Side chains at the interface of a minibinder and a DUF86 protein

An isoleucine flanked by glutamates sits on a helix of the target, a DUF86 domain-containing protein from Mycobacteriales, placing a greasy side chain right beside negative charge. The binder facing it is an 85-residue helical minibinder.

Target sequence: MMTIDAGRRASSYKPATLDKFLAAPIIQDAVCMRLQEMGENLSKIRRNFPDYFQRVHSGSWNKLIGLRNIISHGYGEVDMEIVWEILEEHLDALITELEKLVAD

Starting binder sequence: SYVERRMRIIHKVKPMMLDVAQYFKDLGSPNAKKIESIVKEAFKVQNRELAILDEGGKDIEALAKVQKERREVNSRFLNALLGPN

Computed backbone of the complex, before any changes:
């Protein structure tokens, strides 16, 4: 639930173009914070509910951990073109996958 | 400067890609070999971009070409990680 909420917030911050995103450090920081929250919330689920995590094993969990690794290595110098591609091409599909998992 | 910032970003992206590739290998993921192959290709492109930037980034045509190649390989990396299975 909190993971999906963080993803929806990050998606809602997306400006119309890459150029607008690259020119907006406040939006960049907000997007990265929400994406990092998604991965951190999953790590808490894996740690605290390992049987649930294993039963609901799917590529979606691995995608979230991969996403966290991308963001956490940046420390203020994340490649924002990579972040933009995540927003543009991947985030909405990942949210949809997570919504389906929670509905089951 | 742009040149210095671009070079710093590349030096941060390289270890990130290695860590992601190692993580999928440790999982035993069927995508692990694909991700490793893409990371090796990404390093070749990144090293070419670094060489141009290290000389000041003045060869604008070569820089534009290698940066297009970088965006293409980044897209394949993200697709292997986040795309449909």
């Amino acid at each position: 639930m909190m993971t999906i909420d963080a993803g929806r917030r990050a998606s809602s911050y997306k400006p119309a173009t890459l150029d607008k995103f690259l020119a907006a450090p406040i939006i960049q920081d907000a997007v990265c914070m929400r994406l990092q929250e998604m991965g951190e919330n999953l790590s808490k689920i894996r740690r605290n509910f390992p049987d649930y995590f294993q039963r609901v094993h799917s590529g979606s969990w691995n995608k979230l951990i991969g996403l966290r690794n991308i963001i956490s290595h940046g420390y203020g110098e994340v490649d924002m073109e990579i972040v933009w591609e995540i927003l543009e091409e991947h985030l909405d599909a990942l949210i949809t996958e997570l919504e389906k998992l929670v509905a089951d | 400067s742009y040149v210095e910032r671009r070079m710093r970003i590349i030096h941060k992206v390289k270890p990130m890609m290695l860590d992601v590739a190692q993580y999928f290998k440790d999982l035993g993921s069927p995508n692990a070999k694909k991700i490793e192959s893409i990371v090796k290709e990404a390093f070749k492109v990144q090293n070419r971009e670094l060489a141009i930037l290290d000389e000041g980034g003045k060869d604008i045509e070569a820089l534009a070409k290698v940066q297009k190649e970088r965006r293409e390989v980044n897209s394949r990396f993200l697709n292997a990680l986040l795309g449909p299975n």

All structures and binding outcomes here are computed predictions, not measurements.

That isoleucine is target I82, and its neighbours are E81 and E85. The site also includes a helical stretch from N62 to I70 and a loop bearing H73, Y75, E77 and D79. The binder meets this surface with helices 1 and 3. Each mutant is made from, and compared with, the working design: the best so far, initially the starting sequence. Mutations always refer to the binder.

1. M16F puts a ring in place of a helix 1 methionine that rests against target I70 and H73. The modelled interaction gets weaker, and M16 stays. The mutant has no reliable placement on the target, so we can only infer that a flexible chain fits here better than a rigid ring.

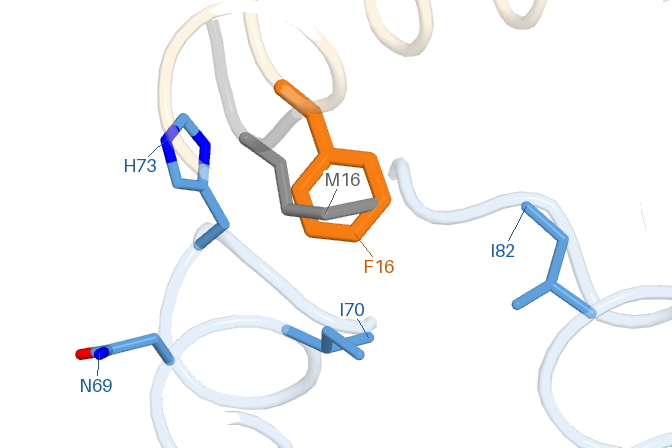
M16F, with the old side chain in gray, the new one in orange, and target N69, I70, H73 and I82 in blue. Dashes in these pictures mark polar contacts in a single prediction; only those that persist from model to model count as bonds in the text.

2. L78R replaces a helix 3 leucine nestled against target I82, E85 and I86. The result is a far weaker modelled interaction, and the mutation is dropped. No trustworthy pose emerges. Although arginine could in principle pair with E85, pushing a charge against the isoleucines probably costs too much.

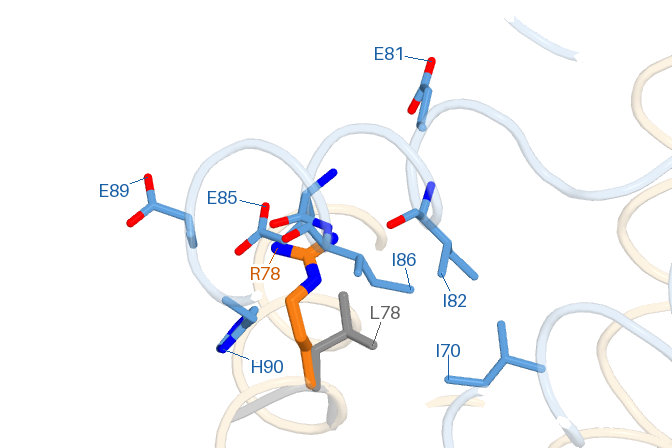
L78R laid onto the earlier design's pose, with target residues including I82, E85 and I86.

3. G83H adds a side chain in the loop after helix 3, where glycine makes a backbone hydrogen bond to target K63. The modelled interaction weakens sharply, so glycine remains. The binder's position becomes uncertain. Glycine allows backbone angles that strain other residues, and this loop may need them.

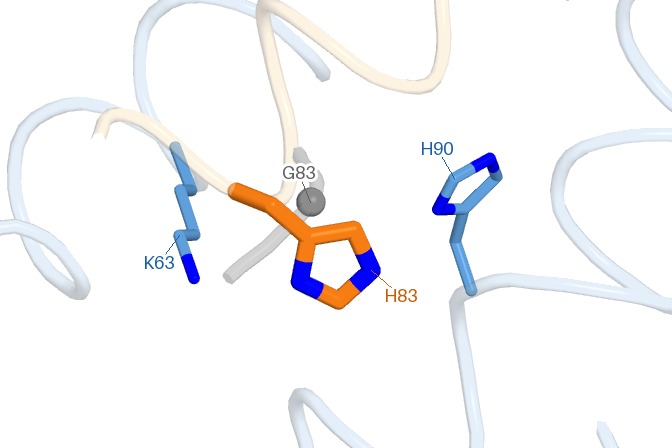
G83H laid onto the earlier design's pose, beside target K63 and H90.

4. S75N enlarges a helix 3 serine that donates a hydrogen bond to target E85. This mutant is set aside with a much weaker modelled interaction. It yields no dependable contacts to inspect, but the longer amide may be unable to meet the carboxylate as the short hydroxyl does.

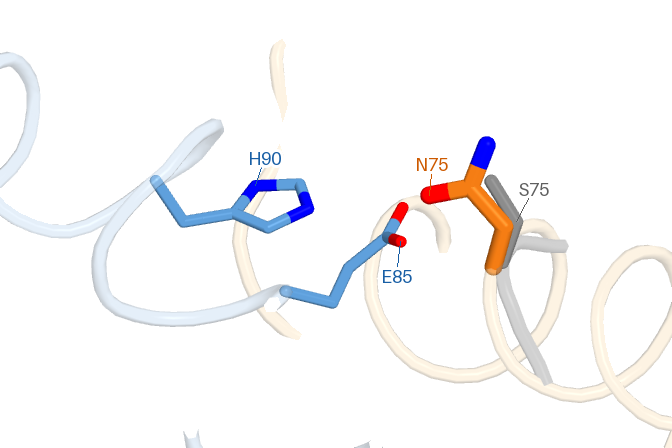
S75N laid onto the earlier design's pose, near target E85 and H90.

5. D26E and L81V come together. Binder D26, on helix 1, has no lasting target partner, while L81, on helix 3, lies over target G66. The modelled interaction gets stronger, and both mutations enter the working design. E26 stays free and V81 still covers G66. Next door, binder L82 gains packing against target L67 and loses its backbone hydrogen bond to K63. A shorter side chain may let the helices settle differently, though neither mutation is tested alone.

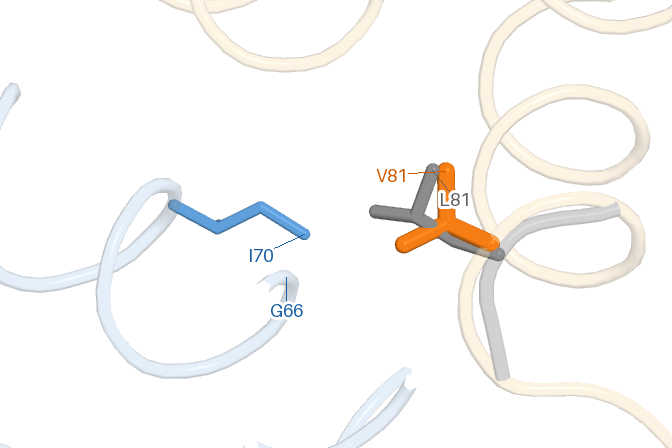
L81V with target G66 and I70.

6. P15L replaces a helix 1 proline that only grazes target H73. The modelled interaction is essentially unchanged, and proline is retained. Leucine makes the same glancing contact, which suggests that its extra hydrophobic surface finds little to cover.

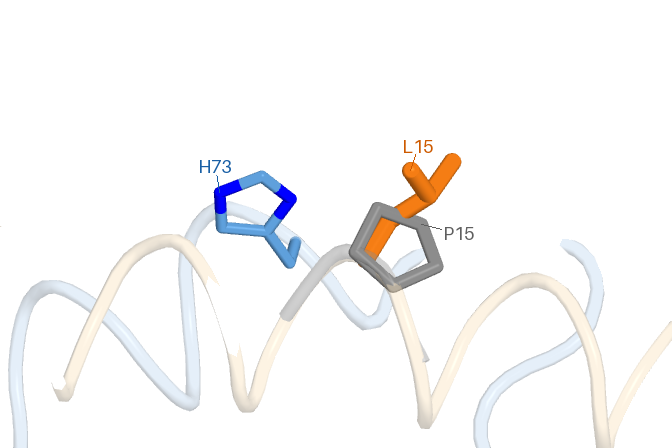
P15L beside target H73.

7. G83E puts an acid at the loop glycine whose backbone bonds to target K63. The modelled interaction comes out weaker, so G83 stays. The glutamate leans on target H90 and hydrogen-bonds to it, but the K63 bond is gone. Since histidine also fares poorly here, the loop seems to benefit more from glycine's backbone freedom than from a side chain.

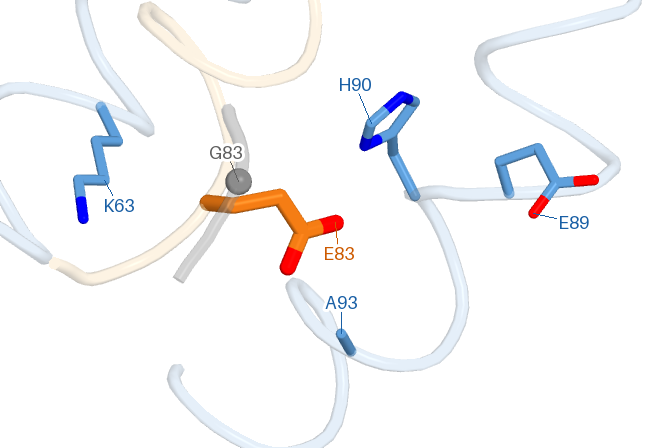
G83E with target K63, E89, H90 and A93.

8. L78F swaps in an aromatic ring for the leucine that now contacts target I82, E85, I86 and H90. A large loss of modelled strength follows, and leucine is kept. The mutant cannot be placed with confidence. Phenylalanine is hydrophobic too, so this patch probably selects for size and shape as well as greasiness.

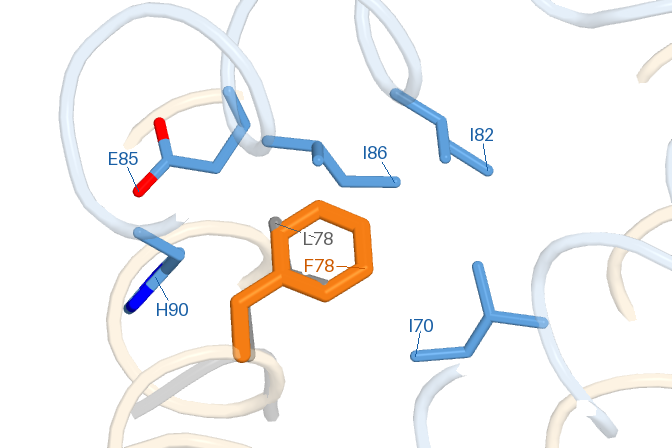
L78F among target I70, I82, E85, I86 and H90.

9. Y23T shrinks a helix 1 tyrosine that hydrogen-bonds to target R46 and lies against I65. The modelled interaction strengthens, and T23 is carried forward. Threonine gives up those contacts for a hydrogen bond to target N69. The benefit could come from the new bond or from removing a bulky ring between the helices.

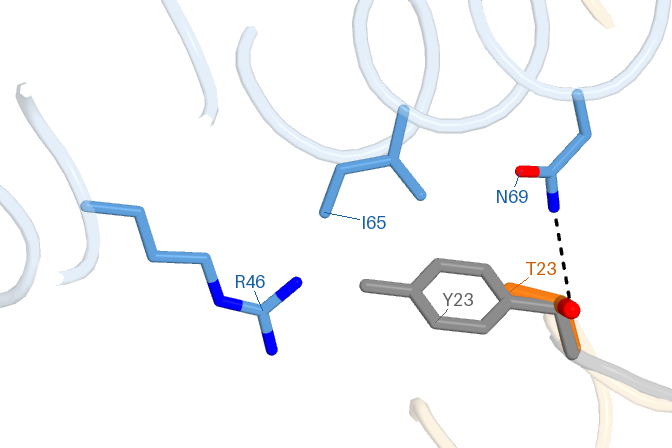
Y23T with target R46, I65 and N69.

10. R8L and F24R both alter helix 1. Binder R8 lies along target E77 and forms a salt bridge with it, while F24 covers target N62 and G66. Together they leave the modelled interaction far weaker, and neither is kept. The binder shifts: L8 meets target P50, and R24 brushes target M1 and M2. Binder R6 and I9 lose target D79, and V13 leaves target I82. Either removing a charge pair or putting charge on a packing surface could be responsible.

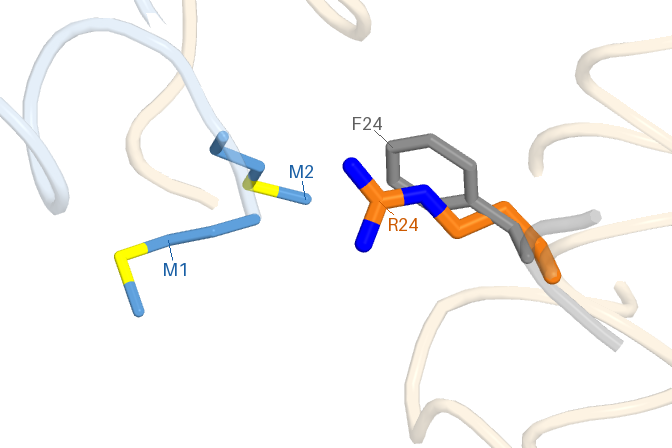
F24R, with the old binder laid onto the new pose, near target M1 and M2.

11. T23S removes a methyl group from the threonine bonded to target N69. Modelled strength holds about level, and T23 stays. Serine only skims target I65 and N69. Because losing the hydrogen bond costs so little, the advantage over tyrosine probably comes mostly from being small.

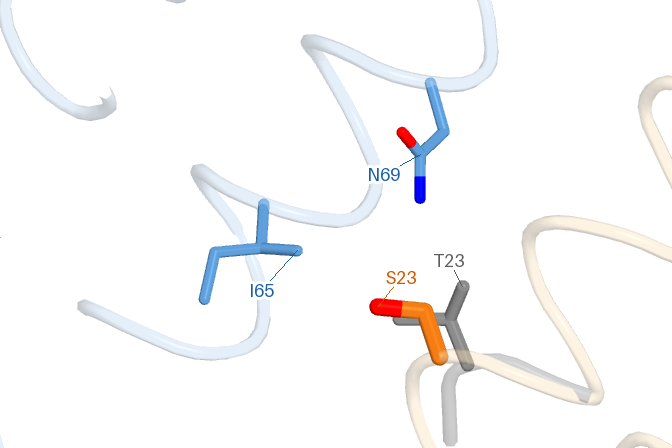
T23S with target I65 and N69.

12. K12G removes a helix 1 lysine that by now has only faint contact with target H73 and E77. The modelled interaction gets stronger, so G12 joins the working design. Glycine lies just within reach of target H73 and Y75. Binder I9 gains packing on target E77, while binder D19 loses its hydrogen bond and packing with H73. Glycine usually destabilizes a helix, but here the freed space may let helix 1 sit better against the target loop.

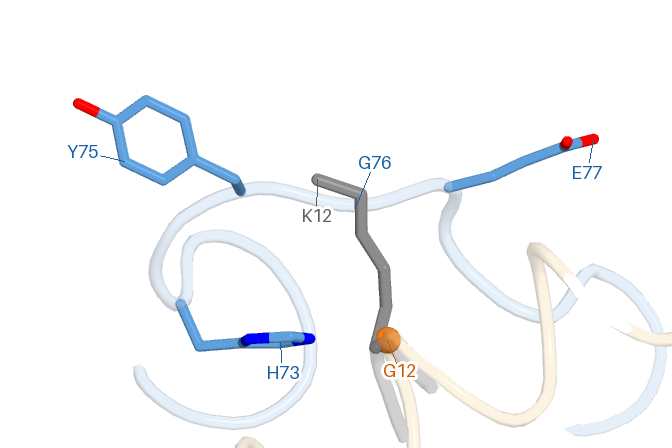
K12G beside target H73, Y75, G76 and E77.

13. R6G and V20A trim helix 1, where R6 forms a salt bridge with target D79 and V20 lightly touches target G66, N69 and I70. The pair weakens the modelled interaction and is discarded. G6 has no stable partner, and A20 just reaches N69. Binder I9 loses target E77, and binder R70 switches from target E81 to D79. Lost charge, lost bulk or a floppier helix might each contribute, and this mutant cannot separate them.

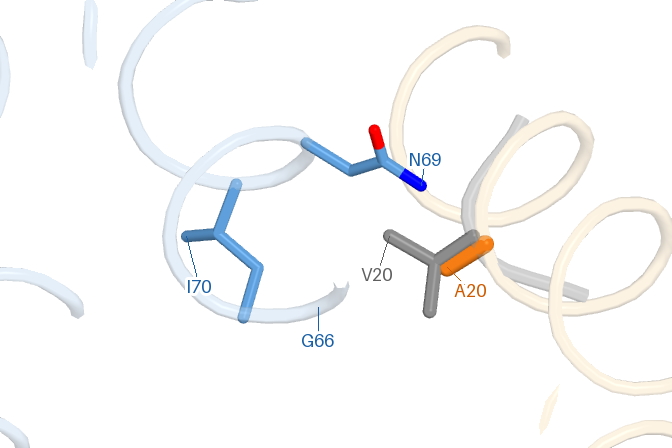
V20A with target G66, N69 and I70.

14. L78E brings negative charge to the leucine position facing target I82, E85, I86 and H90. The modelled interaction is weaker, and L78 remains. Glutamate still lies against I82 and E85, but it loses I86 and H90 and sits close to the like charge of E85. Repulsion and poorer packing are the likely costs. Taken with arginine and phenylalanine, it points to a need for a medium-sized aliphatic side chain.

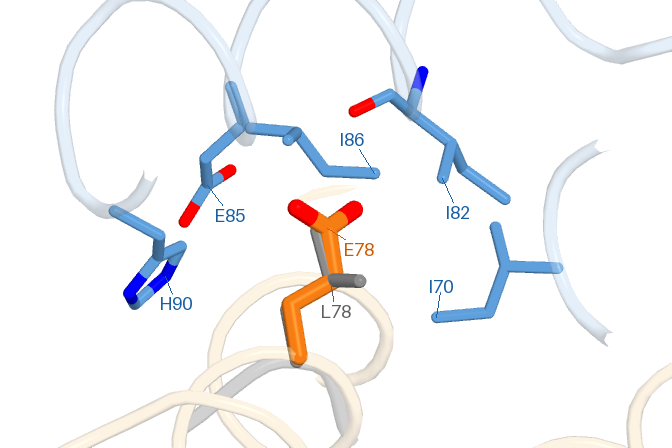
L78E among target I70, I82, E85, I86 and H90.

15. F77A removes a helix 3 ring that presses on target I70. Modelled strength falls steeply, and the mutation is rejected. Alanine keeps no regular contact with the target. Although binder R71 gains packing on target E81, binder L27, N74 and L82 lose theirs on target N62, I82 and I86, respectively. Such scattered losses suggest that the ring helps seat both binder helices.

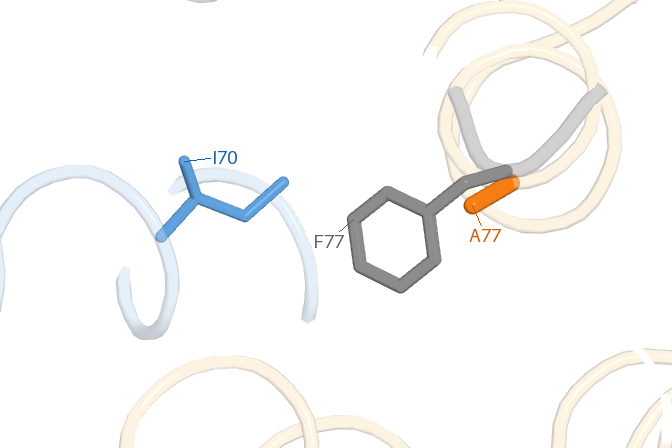
F77A beside target I70.

16. F77Y adds a hydroxyl to the same ring against target I70. Little changes in the strength of the modelled interaction, so F77 stays. Tyrosine makes only slight contact with I70, which suggests that aromatic bulk here matters more than that particular contact.

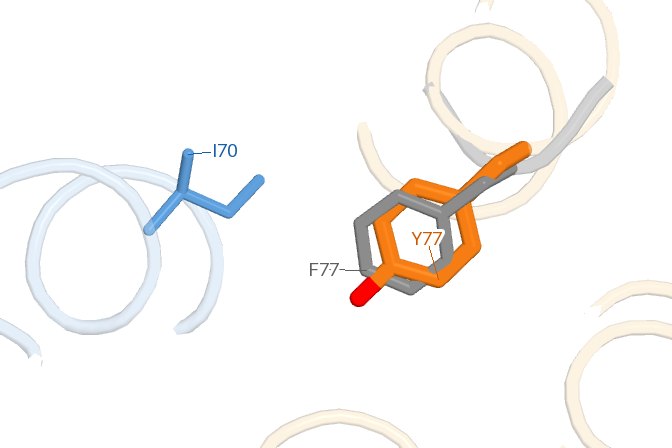
F77Y beside target I70.

17. I9Q puts a polar amide in place of the helix 1 isoleucine lying against target E77 and D79. The modelled interaction becomes much weaker, and I9 is retained. Glutamine merely brushes target E77 and V78, while binder D19 regains its hydrogen bond and packing with target H73. Even acidic residues offer carbon atoms to pack against, and branched isoleucine probably fits them better.

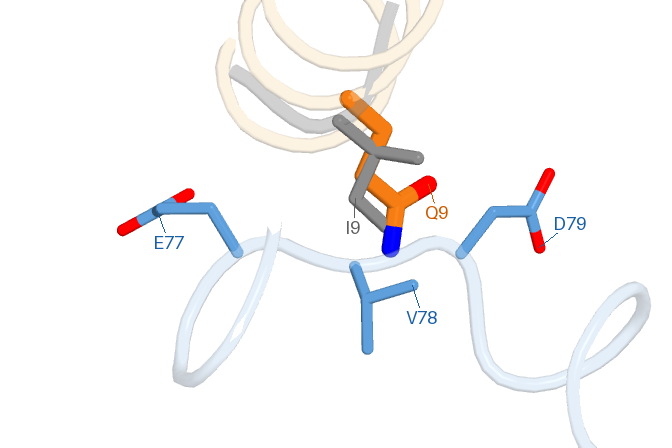
I9Q with target E77, V78 and D79.

18. N74R lengthens a helix 3 residue that touches target I82 and gives it a positive charge. A stronger modelled interaction results, and R74 enters the working design. Arginine keeps the I82 contact, lies along target E81 and forms salt bridges with E81 and E85. It appears to suit both sides of this patch's chemistry, with a carbon chain for the isoleucine and a charged tip for the glutamates.

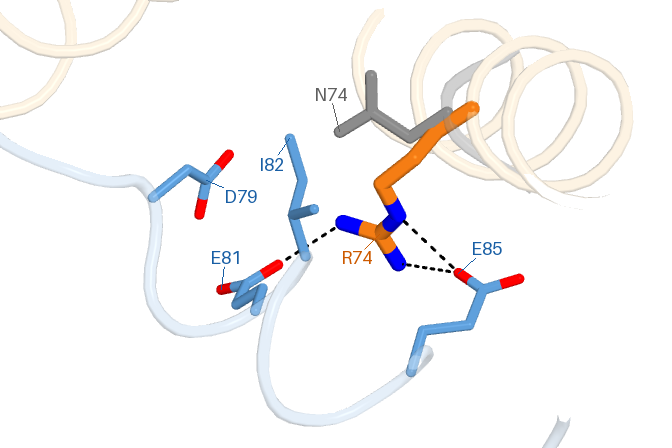
N74R with target D79, E81, I82 and E85.

19. R70A removes a helix 3 arginine paired with target E81. The modelled interaction stays about as strong, and R70 is left in place. Alanine has no lasting contact, and the salt bridge from binder R6 to target D79 also disappears. These pairs seem dispensable here, perhaps because binder R74 already engages the acidic patch.

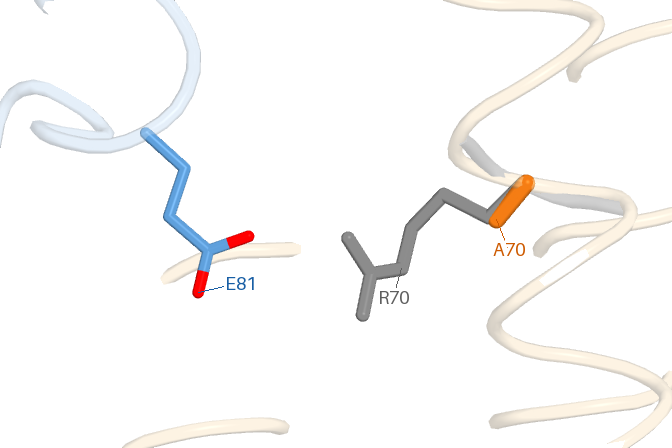
R70A beside target E81.

The best design overall is mutant 18, which carries K12G, Y23T, D26E, N74R and L81V. Its modelled interaction is far stronger than that of the start, and its interface is predicted with confidence.

Final binder sequence: SYVERRMRIIHGVKPMMLDVAQTFKELGSPNAKKIESIVKEAFKVQNRELAILDEGGKDIEALAKVQKERREVRSRFLNAVLGPN

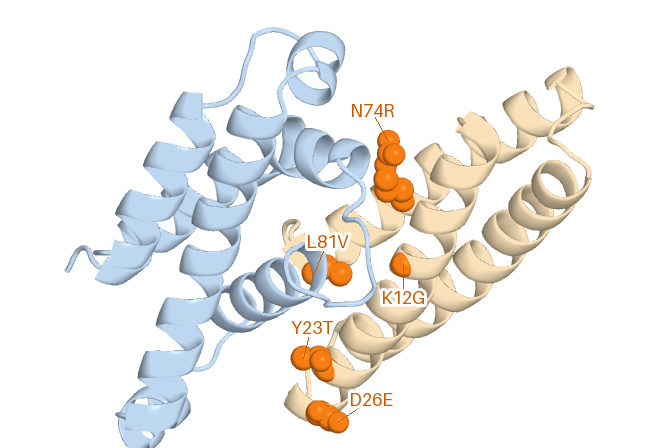
The whole final complex, with the target in pale blue, the binder in pale orange and the side chains that differ from the start as orange spheres.

What does this target want from a binder? The predictions favor a closely fitted hydrophobic centre. That means leucine at binder position 78 against target I82 and I86, an aromatic ring at 77 near target I70, and methionine over phenylalanine at 16. Isoleucine at 9 suits the target's acidic loop. Binder V13, F24, L27, V81 and L82 extend the packing, though none is varied alone.

Around that centre, the predictions favor arginine at binder position 74 for target E81 and E85, serine at 75 for E85, and glycine at 83 for the backbone bond to target K63. Small residues are preferred at binder positions 12 and 23, while 15 and 70 tolerate the mutations tried. The changes to avoid, as modelled, are charge or a ring at 78, loss of the ring at 77, an amide at 9 or 75, and a bulky or charged side chain at 83.